# A nanobody against a Pseudovibrio DUF7683 domain

The surface covered by this nanobody was part loop and part sheet, with aromatic side chains lying among acidic ones. It belonged to a DUF7683 domain-containing protein from an unclassified Pseudovibrio, and the sequence used may be just one domain of that protein.

Target sequence: MPRLIRYFDKATEEERGSLFLINPDLKELQTIFAEPETQPMYDCWPIDSEKARLLRKFVSEDFVFDFSRHEYFLEYDTD

Starting nanobody: QVQLQESGGGLVQAGGSLRLSCAASGSVSSIYGAGWYRQAPGKLRELVAAIKRDGGTHYADSVKGRFTISRDNAKNTVYLQMNSLKAEDTAVYYCNALIRARGRWNRYWGQGTQVTVSS

In silico complex, binder last:
Amino acid sequence: MPRLIRYFDKATEEERGSLFLINPDLKELQTIFAEPETQPMYDCWPIDSEKARLLRKFVSEDFVFDFSRHEYFLEYDTD
Amino acid sequence: QVQLQESGGGLVQAGGSLRLSCAASGSVSSIYGAGWYRQAPGKLRELVAAIKRDGGTHYADSVKGRFTISRDNAKNTVYLQMNSLKAEDTAVYYCNALIRARGRWNRYWGQGTQVTVSS
Repeated sequence: MPRLIRYFDKATEEERGSLFLINPDLKELQTIFAEPETQPMYDCWPIDSEKARLLRKFVSEDFVFDFSRHEYFLEYDTD
Repeated sequence: QVQLQESGGGLVQAGGSLRLSCAASGSVSSIYGAGWYRQAPGKLRELVAAIKRDGGTHYADSVKGRFTISRDNAKNTVYLQMNSLKAEDTAVYYCNALIRARGRWNRYWGQGTQVTVSS
């Protein structure tokens, strides 16, 4: 199940990149984003610094969040 | 305050078509992504279709090939074209969107619109 984080420059709103999550677990994602078990999470969710900390295990160690410059969104890879 | 309003529901014969609309009103600066969900009596709410900021779409297996989600960013409106309707499509349809207003992203739900498919 390809889930990814897509991020944008705060000032310009231009897309700056994306990264796939490593072995994401839907039940854990539902908990992090306060969504029920019936929500398969194929929509998009904004990621703040608290959620980024909770998502850390699904994100490459090399990736650095910079909330001063970027906005981040959880997405599902689409058809 | 931001609100989502669904329209276009109603009674339709099996095999027919309907087009649902979901208009965002209030101080909307942008819509990141949106989806249509439905809930039939005695069932849990389920995702029908989702559309991303870049226009990428996802559909539930039960509606693939029959339903099309689309968006008109100039009108802050999301659509669901429903073709080849079946009795099992009978449900209340809700739209949902991630909307930026007053510098903040929030998720909003509409009040729902009834779709009833008869033979």

Residues are numbered sequentially along each chain, not by an antibody convention. All structures and outcomes here came from a structure prediction model, not from measurement, and real binding may differ.

The target's loop from Thr38 to Pro46 met the binder's framework and all three CDRs. Beside it, the target's strands presented Arg6, Phe8, Glu71, Phe73 and Glu75 to the CDRs. Each variant carried mutations in the binder and was compared with the reference, the best design up to that point.

## The target's loop around Asp43

With R53M/R107W, the modelled interface deteriorated. In CDR3, Arg107 had formed a salt bridge with the target's Asp43, hydrogen bonded to the backbone of Cys44 and packed against Trp45. Tryptophan lay against Asp43 and Cys44 but made neither polar interaction. In CDR2, Met53 kept the contact that arginine had made with the target's Phe8, so position 107 was the likelier source of the loss.

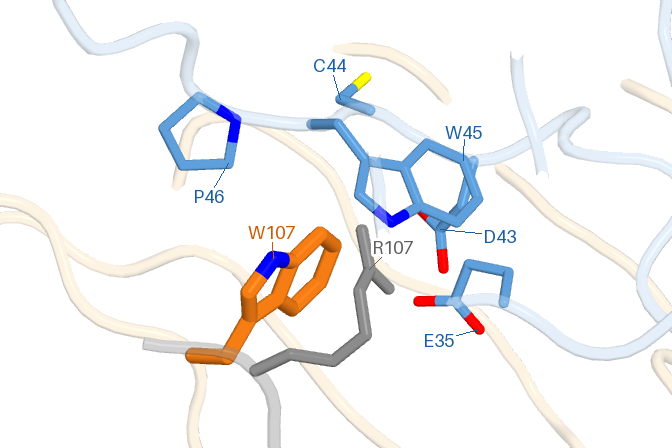
R107W beside the target's Asp43, Cys44 and Trp45, with the old side chain in gray, the new one in orange and target residues in blue. Only one of the repeated predictions is pictured each time, with dashes for its possible hydrogen bonds; a bond that most other predictions lack is treated as absent in the text.

A50F/L98G also made the modelled interface deteriorate. Phenylalanine extended the reach of CDR2 position 50 from the target's Tyr42 to Asp43 and Thr78. In CDR3, however, Leu98 had nestled against the target's Cys44, Trp45, Pro46 and Phe73, and glycine had no side chain to offer them. Uncovering that hydrophobic patch probably outweighed anything the new ring added.

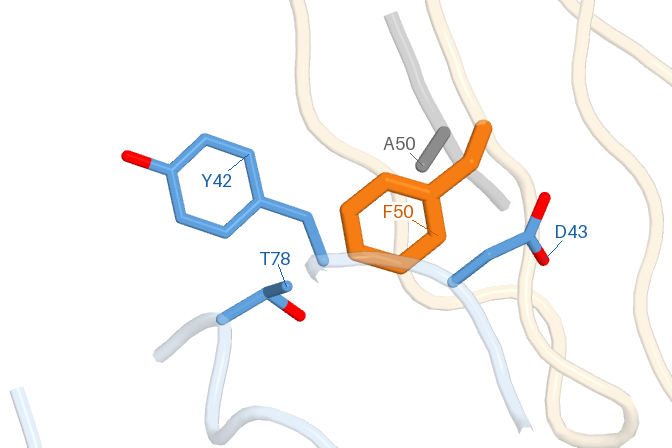
A50F with the target's Tyr42, Asp43 and Thr78.

The deterioration was severe for G35K/R107M, for which the model found no reliable binding mode. Gly35, in CDR1, had only grazed the target's Asp43. Lysine might seem a natural partner for that acid, but a long side chain may not have fitted there, and methionine could not reproduce the salt bridge of Arg107. Either could have been responsible.

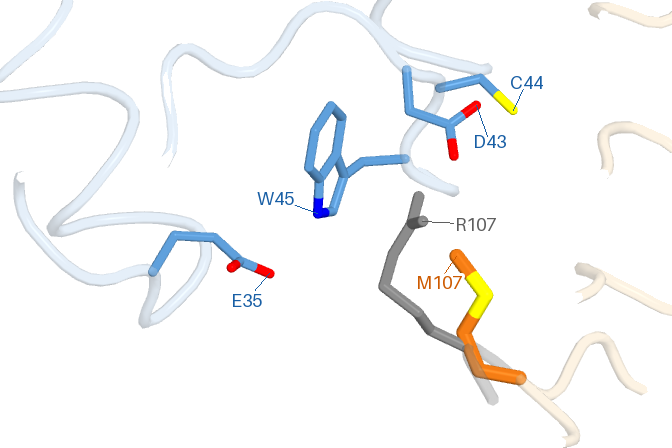
R107M near the target's Glu35, Asp43, Cys44 and Trp45.

## CDR2, CDR1 and the neighbouring strands

R53T/G56R, both in CDR2, led to a deterioration of the modelled interface. The short Thr53 lost hold of the target's Phe8. Where Gly56 had just brushed the target's Thr78, arginine formed a salt bridge with Asp77 but also came near the positive Arg6. Repulsion and lost packing plausibly cancelled the benefit of the new ion pair.

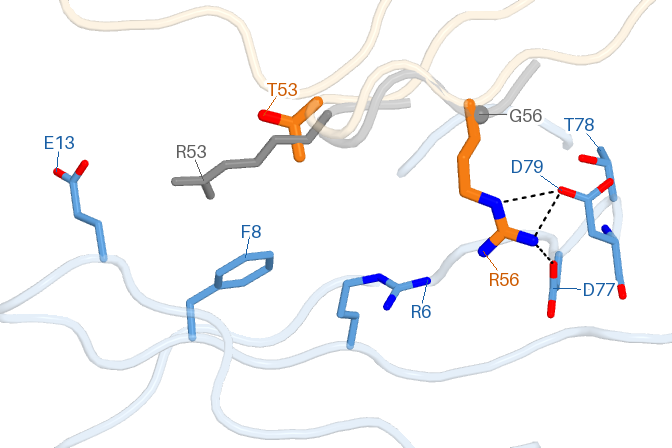
G56R and R53T among the target's Arg6, Phe8, Glu13, Asp77 and Thr78.

K52I/N96E left the modelled interface about the same. Lys52, in CDR2, had paired with the target's Glu75 and touched Thr78, at the price of sitting close to Arg6. Isoleucine gave up both the attraction and the repulsion, packing on the target's Cys44 and Glu75. In CDR3, Glu96 put a negative charge near the target's Asp43, which asparagine had scarcely touched. Gains and losses may have balanced.

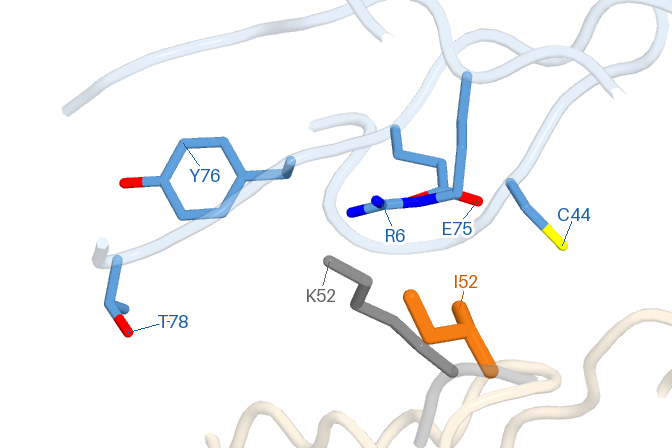
K52I with the target's Arg6, Cys44, Glu75 and Thr78.

Under Y32F/R107A the modelled interface deteriorated sharply, leaving no trustworthy pose. Tyr32, in CDR1, had rested its ring on the target's Phe8, Cys44, Phe73 and Glu75, and had hydrogen bonded to Glu75. Phenylalanine lacks the hydroxyl for that bond, while alanine lacks the length and charge of Arg107. The cost of losing the hydroxyl alone could not be separated out.

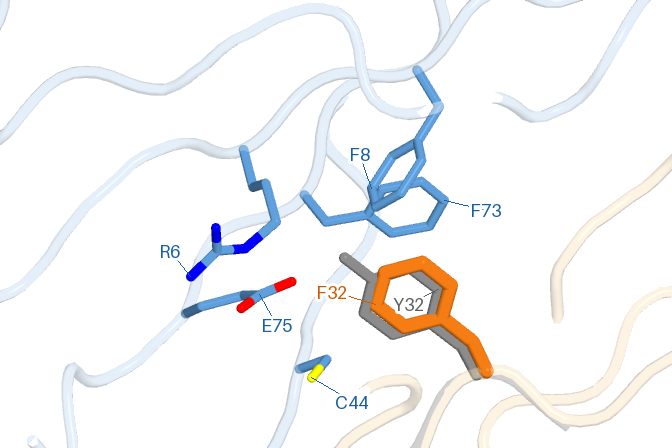
Y32F with the target's Phe8, Cys44, Phe73 and Glu75.

G33S/G56S produced no appreciable change in the modelled interface. Gly33, in CDR1, had made no lasting contact, whereas serine hydrogen bonded to the target's Asp43 and touched Cys44. Ser56 engaged nothing consistently, and the binder's Leu98 lost its contact with the target's Trp45. A sensible new hydrogen bond was not enough in this pairing, and the starting design remained the reference.

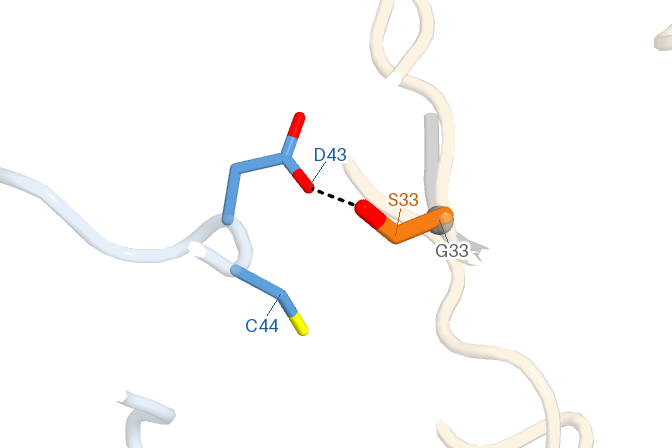
G33S beside the target's Asp43 and Cys44.

The modelled interface deteriorated with K52Y/H58R, both in CDR2. Tyr52 exchanged the salt bridge to the target's Glu75 for a hydrogen bond to the backbone of Tyr42 and packing on Tyr42, Asp43 and Thr78. Arg58 kept histidine's contact with the target's Tyr42, added a hydrogen bond to it and reached Tyr76. These contacts did not readily explain the decline, especially as K52I/N96E had shed the same salt bridge without net harm.

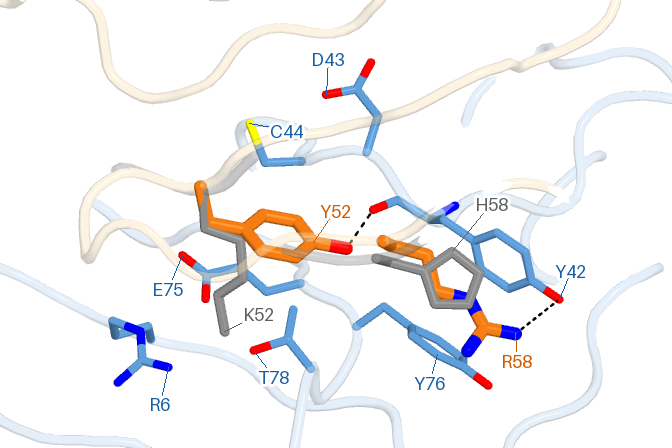
K52Y and H58R with the target's Tyr42, Asp43, Glu75, Tyr76 and Thr78.

## The rim near Thr78

T57A/N106D improved the modelled interface and became the reference. CDR2 position 57 only skimmed the target's Thr78 before and after, and CDR3 position 106 had no steady partner as either asparagine or aspartate. The binder's Arg53 gained a salt bridge with the target's Glu13, but that had also appeared in A50F/L98G and K52Y/H58R. The contacts left the gain unexplained, though an indirect effect on loop shape was possible.

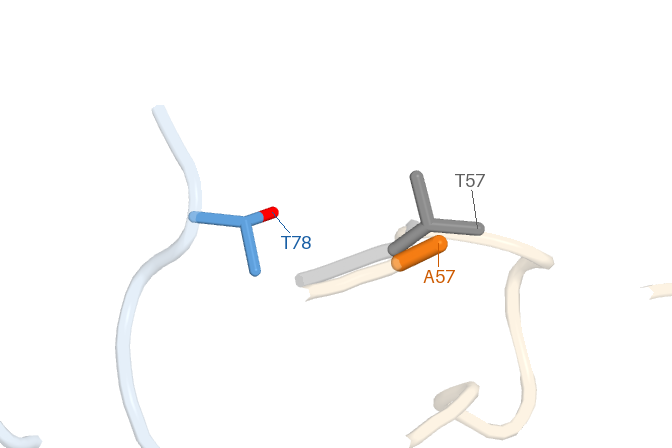
T57A near the target's Thr78.

## CDR1 and CDR3 around Cys44

A large deterioration of the modelled interface followed Y32K/R107S. Lys32 still lay along the target's Phe8, Cys44 and Phe73, but lost tyrosine's contact and hydrogen bond with Glu75 and formed no salt bridge in their place. Ser107 retained none of arginine's contacts with the target's Asp43, Cys44 and Trp45. The binder's Arg53 also slipped off the target's Phe8, suggesting a wider loosening.

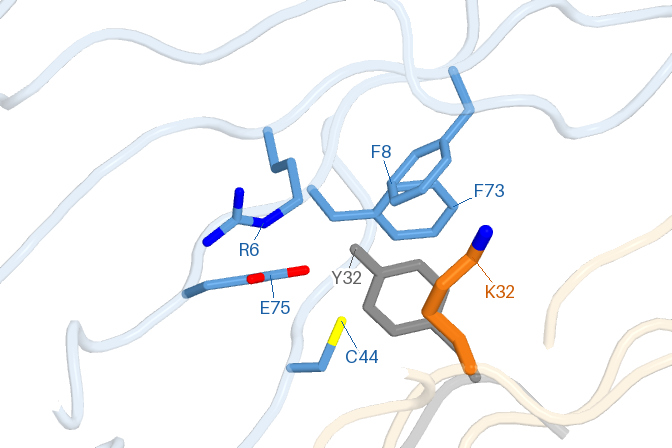
Y32K with the target's Phe8, Cys44, Phe73 and Glu75.

G33F/R107P likewise caused a steep deterioration, and the model could not place the binder with any certainty. Phenylalanine put a large ring where Gly33 had lightly touched the target's Asp43, possibly crowding the loop. Proline removed the charge and hydrogen bond donors of Arg107, and may also have distorted the CDR3 backbone.

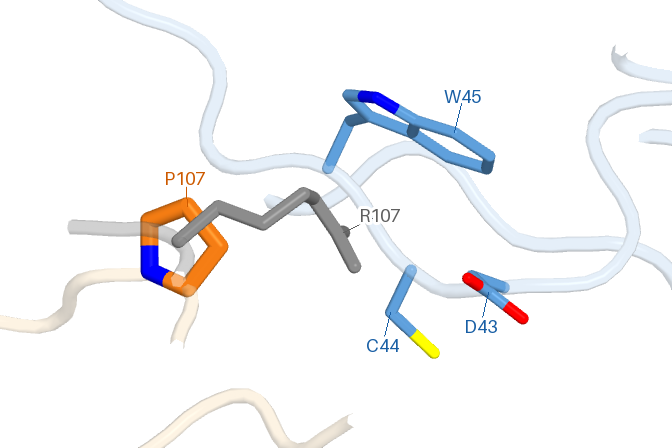
R107P beside the target's Asp43, Cys44 and Trp45.

With G33S/R107K the modelled interface improved, and this variant became the reference, retaining T57A/N106D. Lysine preserved what arginine had done: the salt bridge with the target's Asp43, the hydrogen bond to the Cys44 backbone and the packing on Trp45. Ser33 again bonded to Asp43 and touched Cys44, so the acid now had an additional polar partner. Since G33S/G56S had been neutral on an earlier reference, the gain could not be assigned to serine alone.

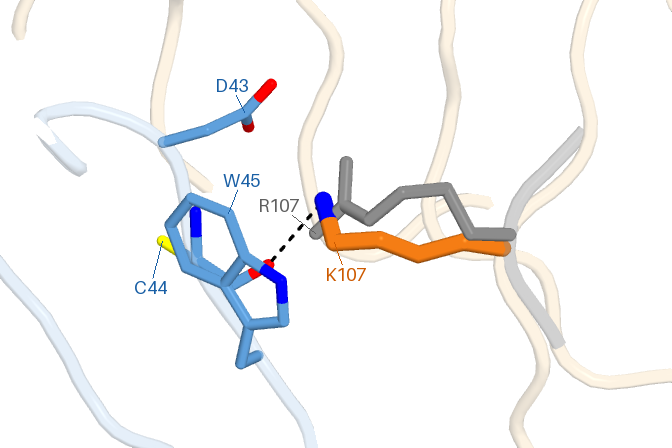
R107K with the target's Asp43, Cys44 and Trp45.

S33E/K52R made the modelled interface deteriorate greatly. Glu33 bonded to the backbone of the target's Cys44, but replaced serine's hydrogen bond to Asp43 with a nearby like charge. Lys52, which in this reference packed on the target's Cys44 and no longer paired with Glu75, became an arginine with no stable contact. The binder's His58 and Arg53 also left the target's Tyr42 and Phe8, respectively. Repulsion from Asp43 may have helped unsettle the arrangement.

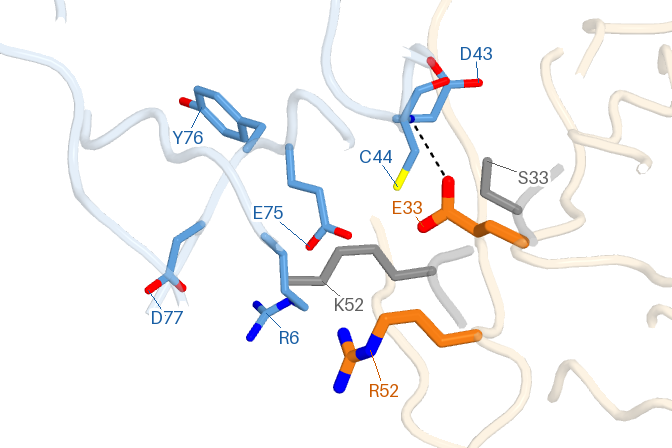
K52R and S33E with the target's Arg6, Asp43, Cys44 and Glu75.

For R53L/K107V, too, the modelled interface deteriorated markedly. Leu53 did not maintain arginine's packing on the target's Phe8, despite being hydrophobic. Val107, short and uncharged, lost lysine's hold on the target's Asp43, Cys44 and Trp45. Both sites appeared to need reach, which these branched side chains did not supply.

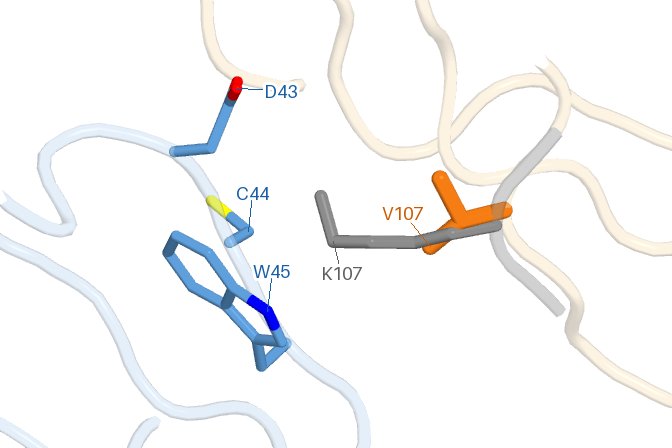
K107V near the target's Asp43, Cys44 and Trp45.

## The flanks at Asp43, Glu71 and Tyr42

N96Y/R100H, both in CDR3, brought a major deterioration of the modelled interface. Tyr96 packed against the target's Asp43 and hydrogen bonded to it, where asparagine had hardly made contact. Arg100, paired with the target's Glu71 at the start, by now only skirted Glu71 and Glu13, and histidine likewise grazed Glu71. The contacts gave no clear reason for so large a loss, although tyrosine may have crowded an acid that already had several partners.

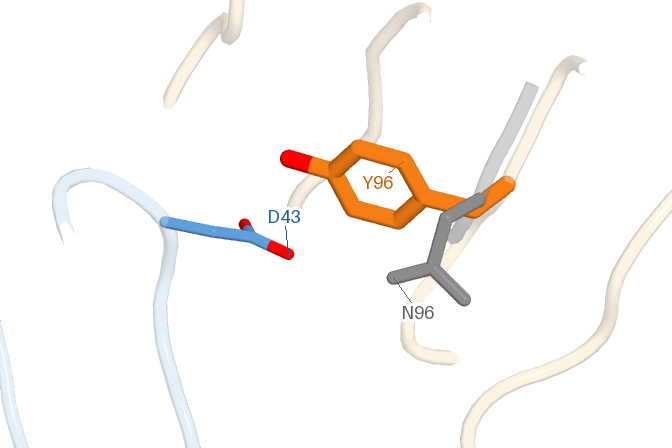
N96Y beside the target's Asp43.

With Y32D/K107W, the modelled interface deteriorated so far that no dependable pose remained. Aspartate removed the ring that had covered the target's Phe8 and Phe73, and would have brought a negative charge toward Glu75. Tryptophan removed the positive charge facing the target's Asp43. The outcome was more severe than for R53M/R107W, hinting that Asp32 added damage, though the partner mutation and reference both differed.

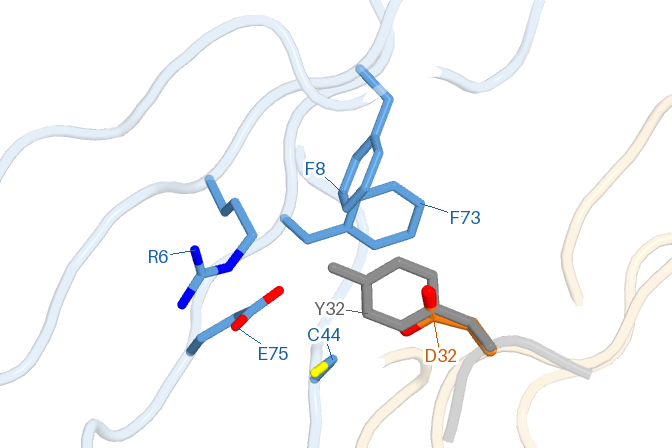
Y32D with the target's Phe8, Cys44, Phe73 and Glu75.

The modelled interface was essentially unchanged by H58Y/R100Y, so the reference stood. Tyr58 packed on the target's Tyr42 as histidine had, one ring standing in for another. Tyr100 remained at the fringe of the target's Glu71. This tolerance suggested that Arg100 was not essential, and pointed tentatively to Tyr96 as the problem in N96Y/R100H.

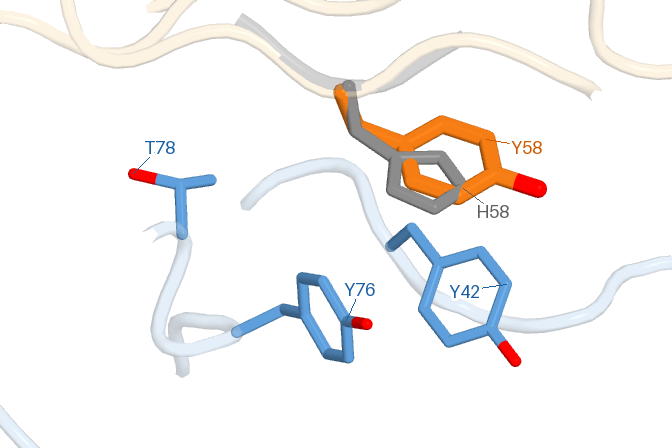
H58Y with the target's Tyr42, Tyr76 and Thr78.

G35R/R53V caused a drastic deterioration, with no convincing modelled complex. Arginine replaced the glycine at the edge of the target's Asp43, and valine replaced the arginine lying on Phe8. As with G35K/R107M, a long basic residue at binder position 35 accompanied loss of the pose, this time with Lys107 intact. Lack of room was a reasonable inference, though Val53 may have contributed.

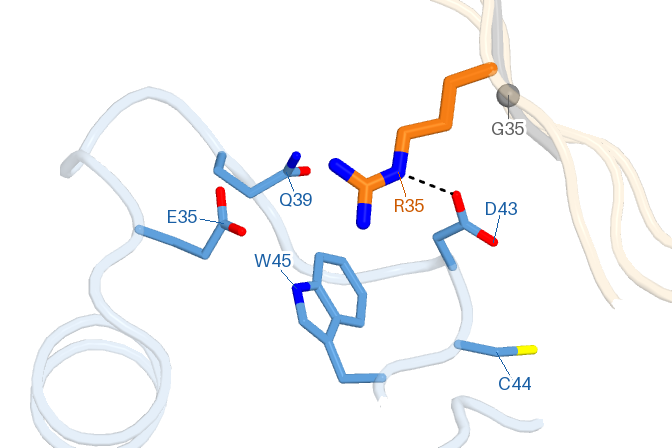
G35R near the target's Glu35, Gln39, Asp43, Cys44 and Trp45.

## The interface as a whole

The best design carried G33S/T57A/N106D/R107K, and its modelled interface was confidently predicted and greatly improved over the start.

Final nanobody: QVQLQESGGGLVQAGGSLRLSCAASGSVSSIYSAGWYRQAPGKLRELVAAIKRDGGAHYADSVKGRFTISRDNAKNTVYLQMNSLKAEDTAVYYCNALIRARGRWDKYWGQGTQVTVSS

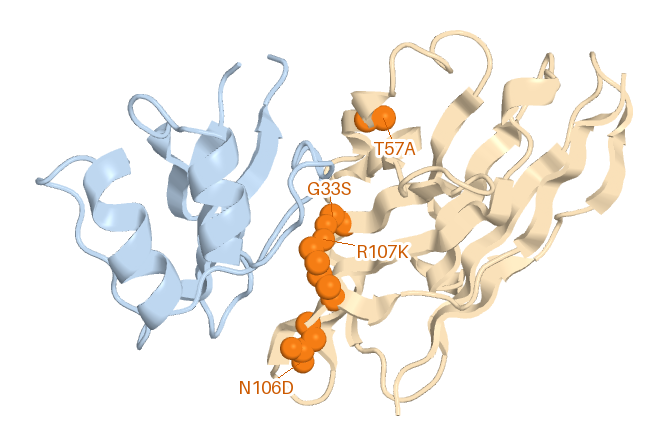
The final complex, with the target in pale blue, the binder in pale orange and the side chains that differ from the start as orange spheres.

Because mutations came in pairs, the lessons for single positions were inferences. Most consistently, the predictions favored a long, positive side chain at binder position 107, able to pair with the target's Asp43, bond to the Cys44 backbone and lie on Trp45. Every variant with an uncharged residue there deteriorated. A small hydrogen bond donor, Ser33, also suited Asp43.

On the target's hydrophobic patch, the predictions favored keeping the binder's Tyr32 against Phe8 and Phe73 with its bond to Glu75, Leu98 against Cys44, Trp45, Pro46 and Phe73, and Arg53 on Phe8. Histidine or tyrosine at binder position 58 served against the target's Tyr42. The binder's Trp105, on the target's Pro46, Phe73 and Glu71, and its framework residues Tyr37, Leu44 and Leu47, along the target's loop, also carried the interface but were never varied. Ala57 and Asp106 were favored as a pair, for no evident reason.

The predictions argued against bulky or acidic residues at binder position 33, long basic ones at 35, glycine at 98 and probably a large ring at 96. Around the target's Asp43, they favored a few well-fitted polar partners over added bulk.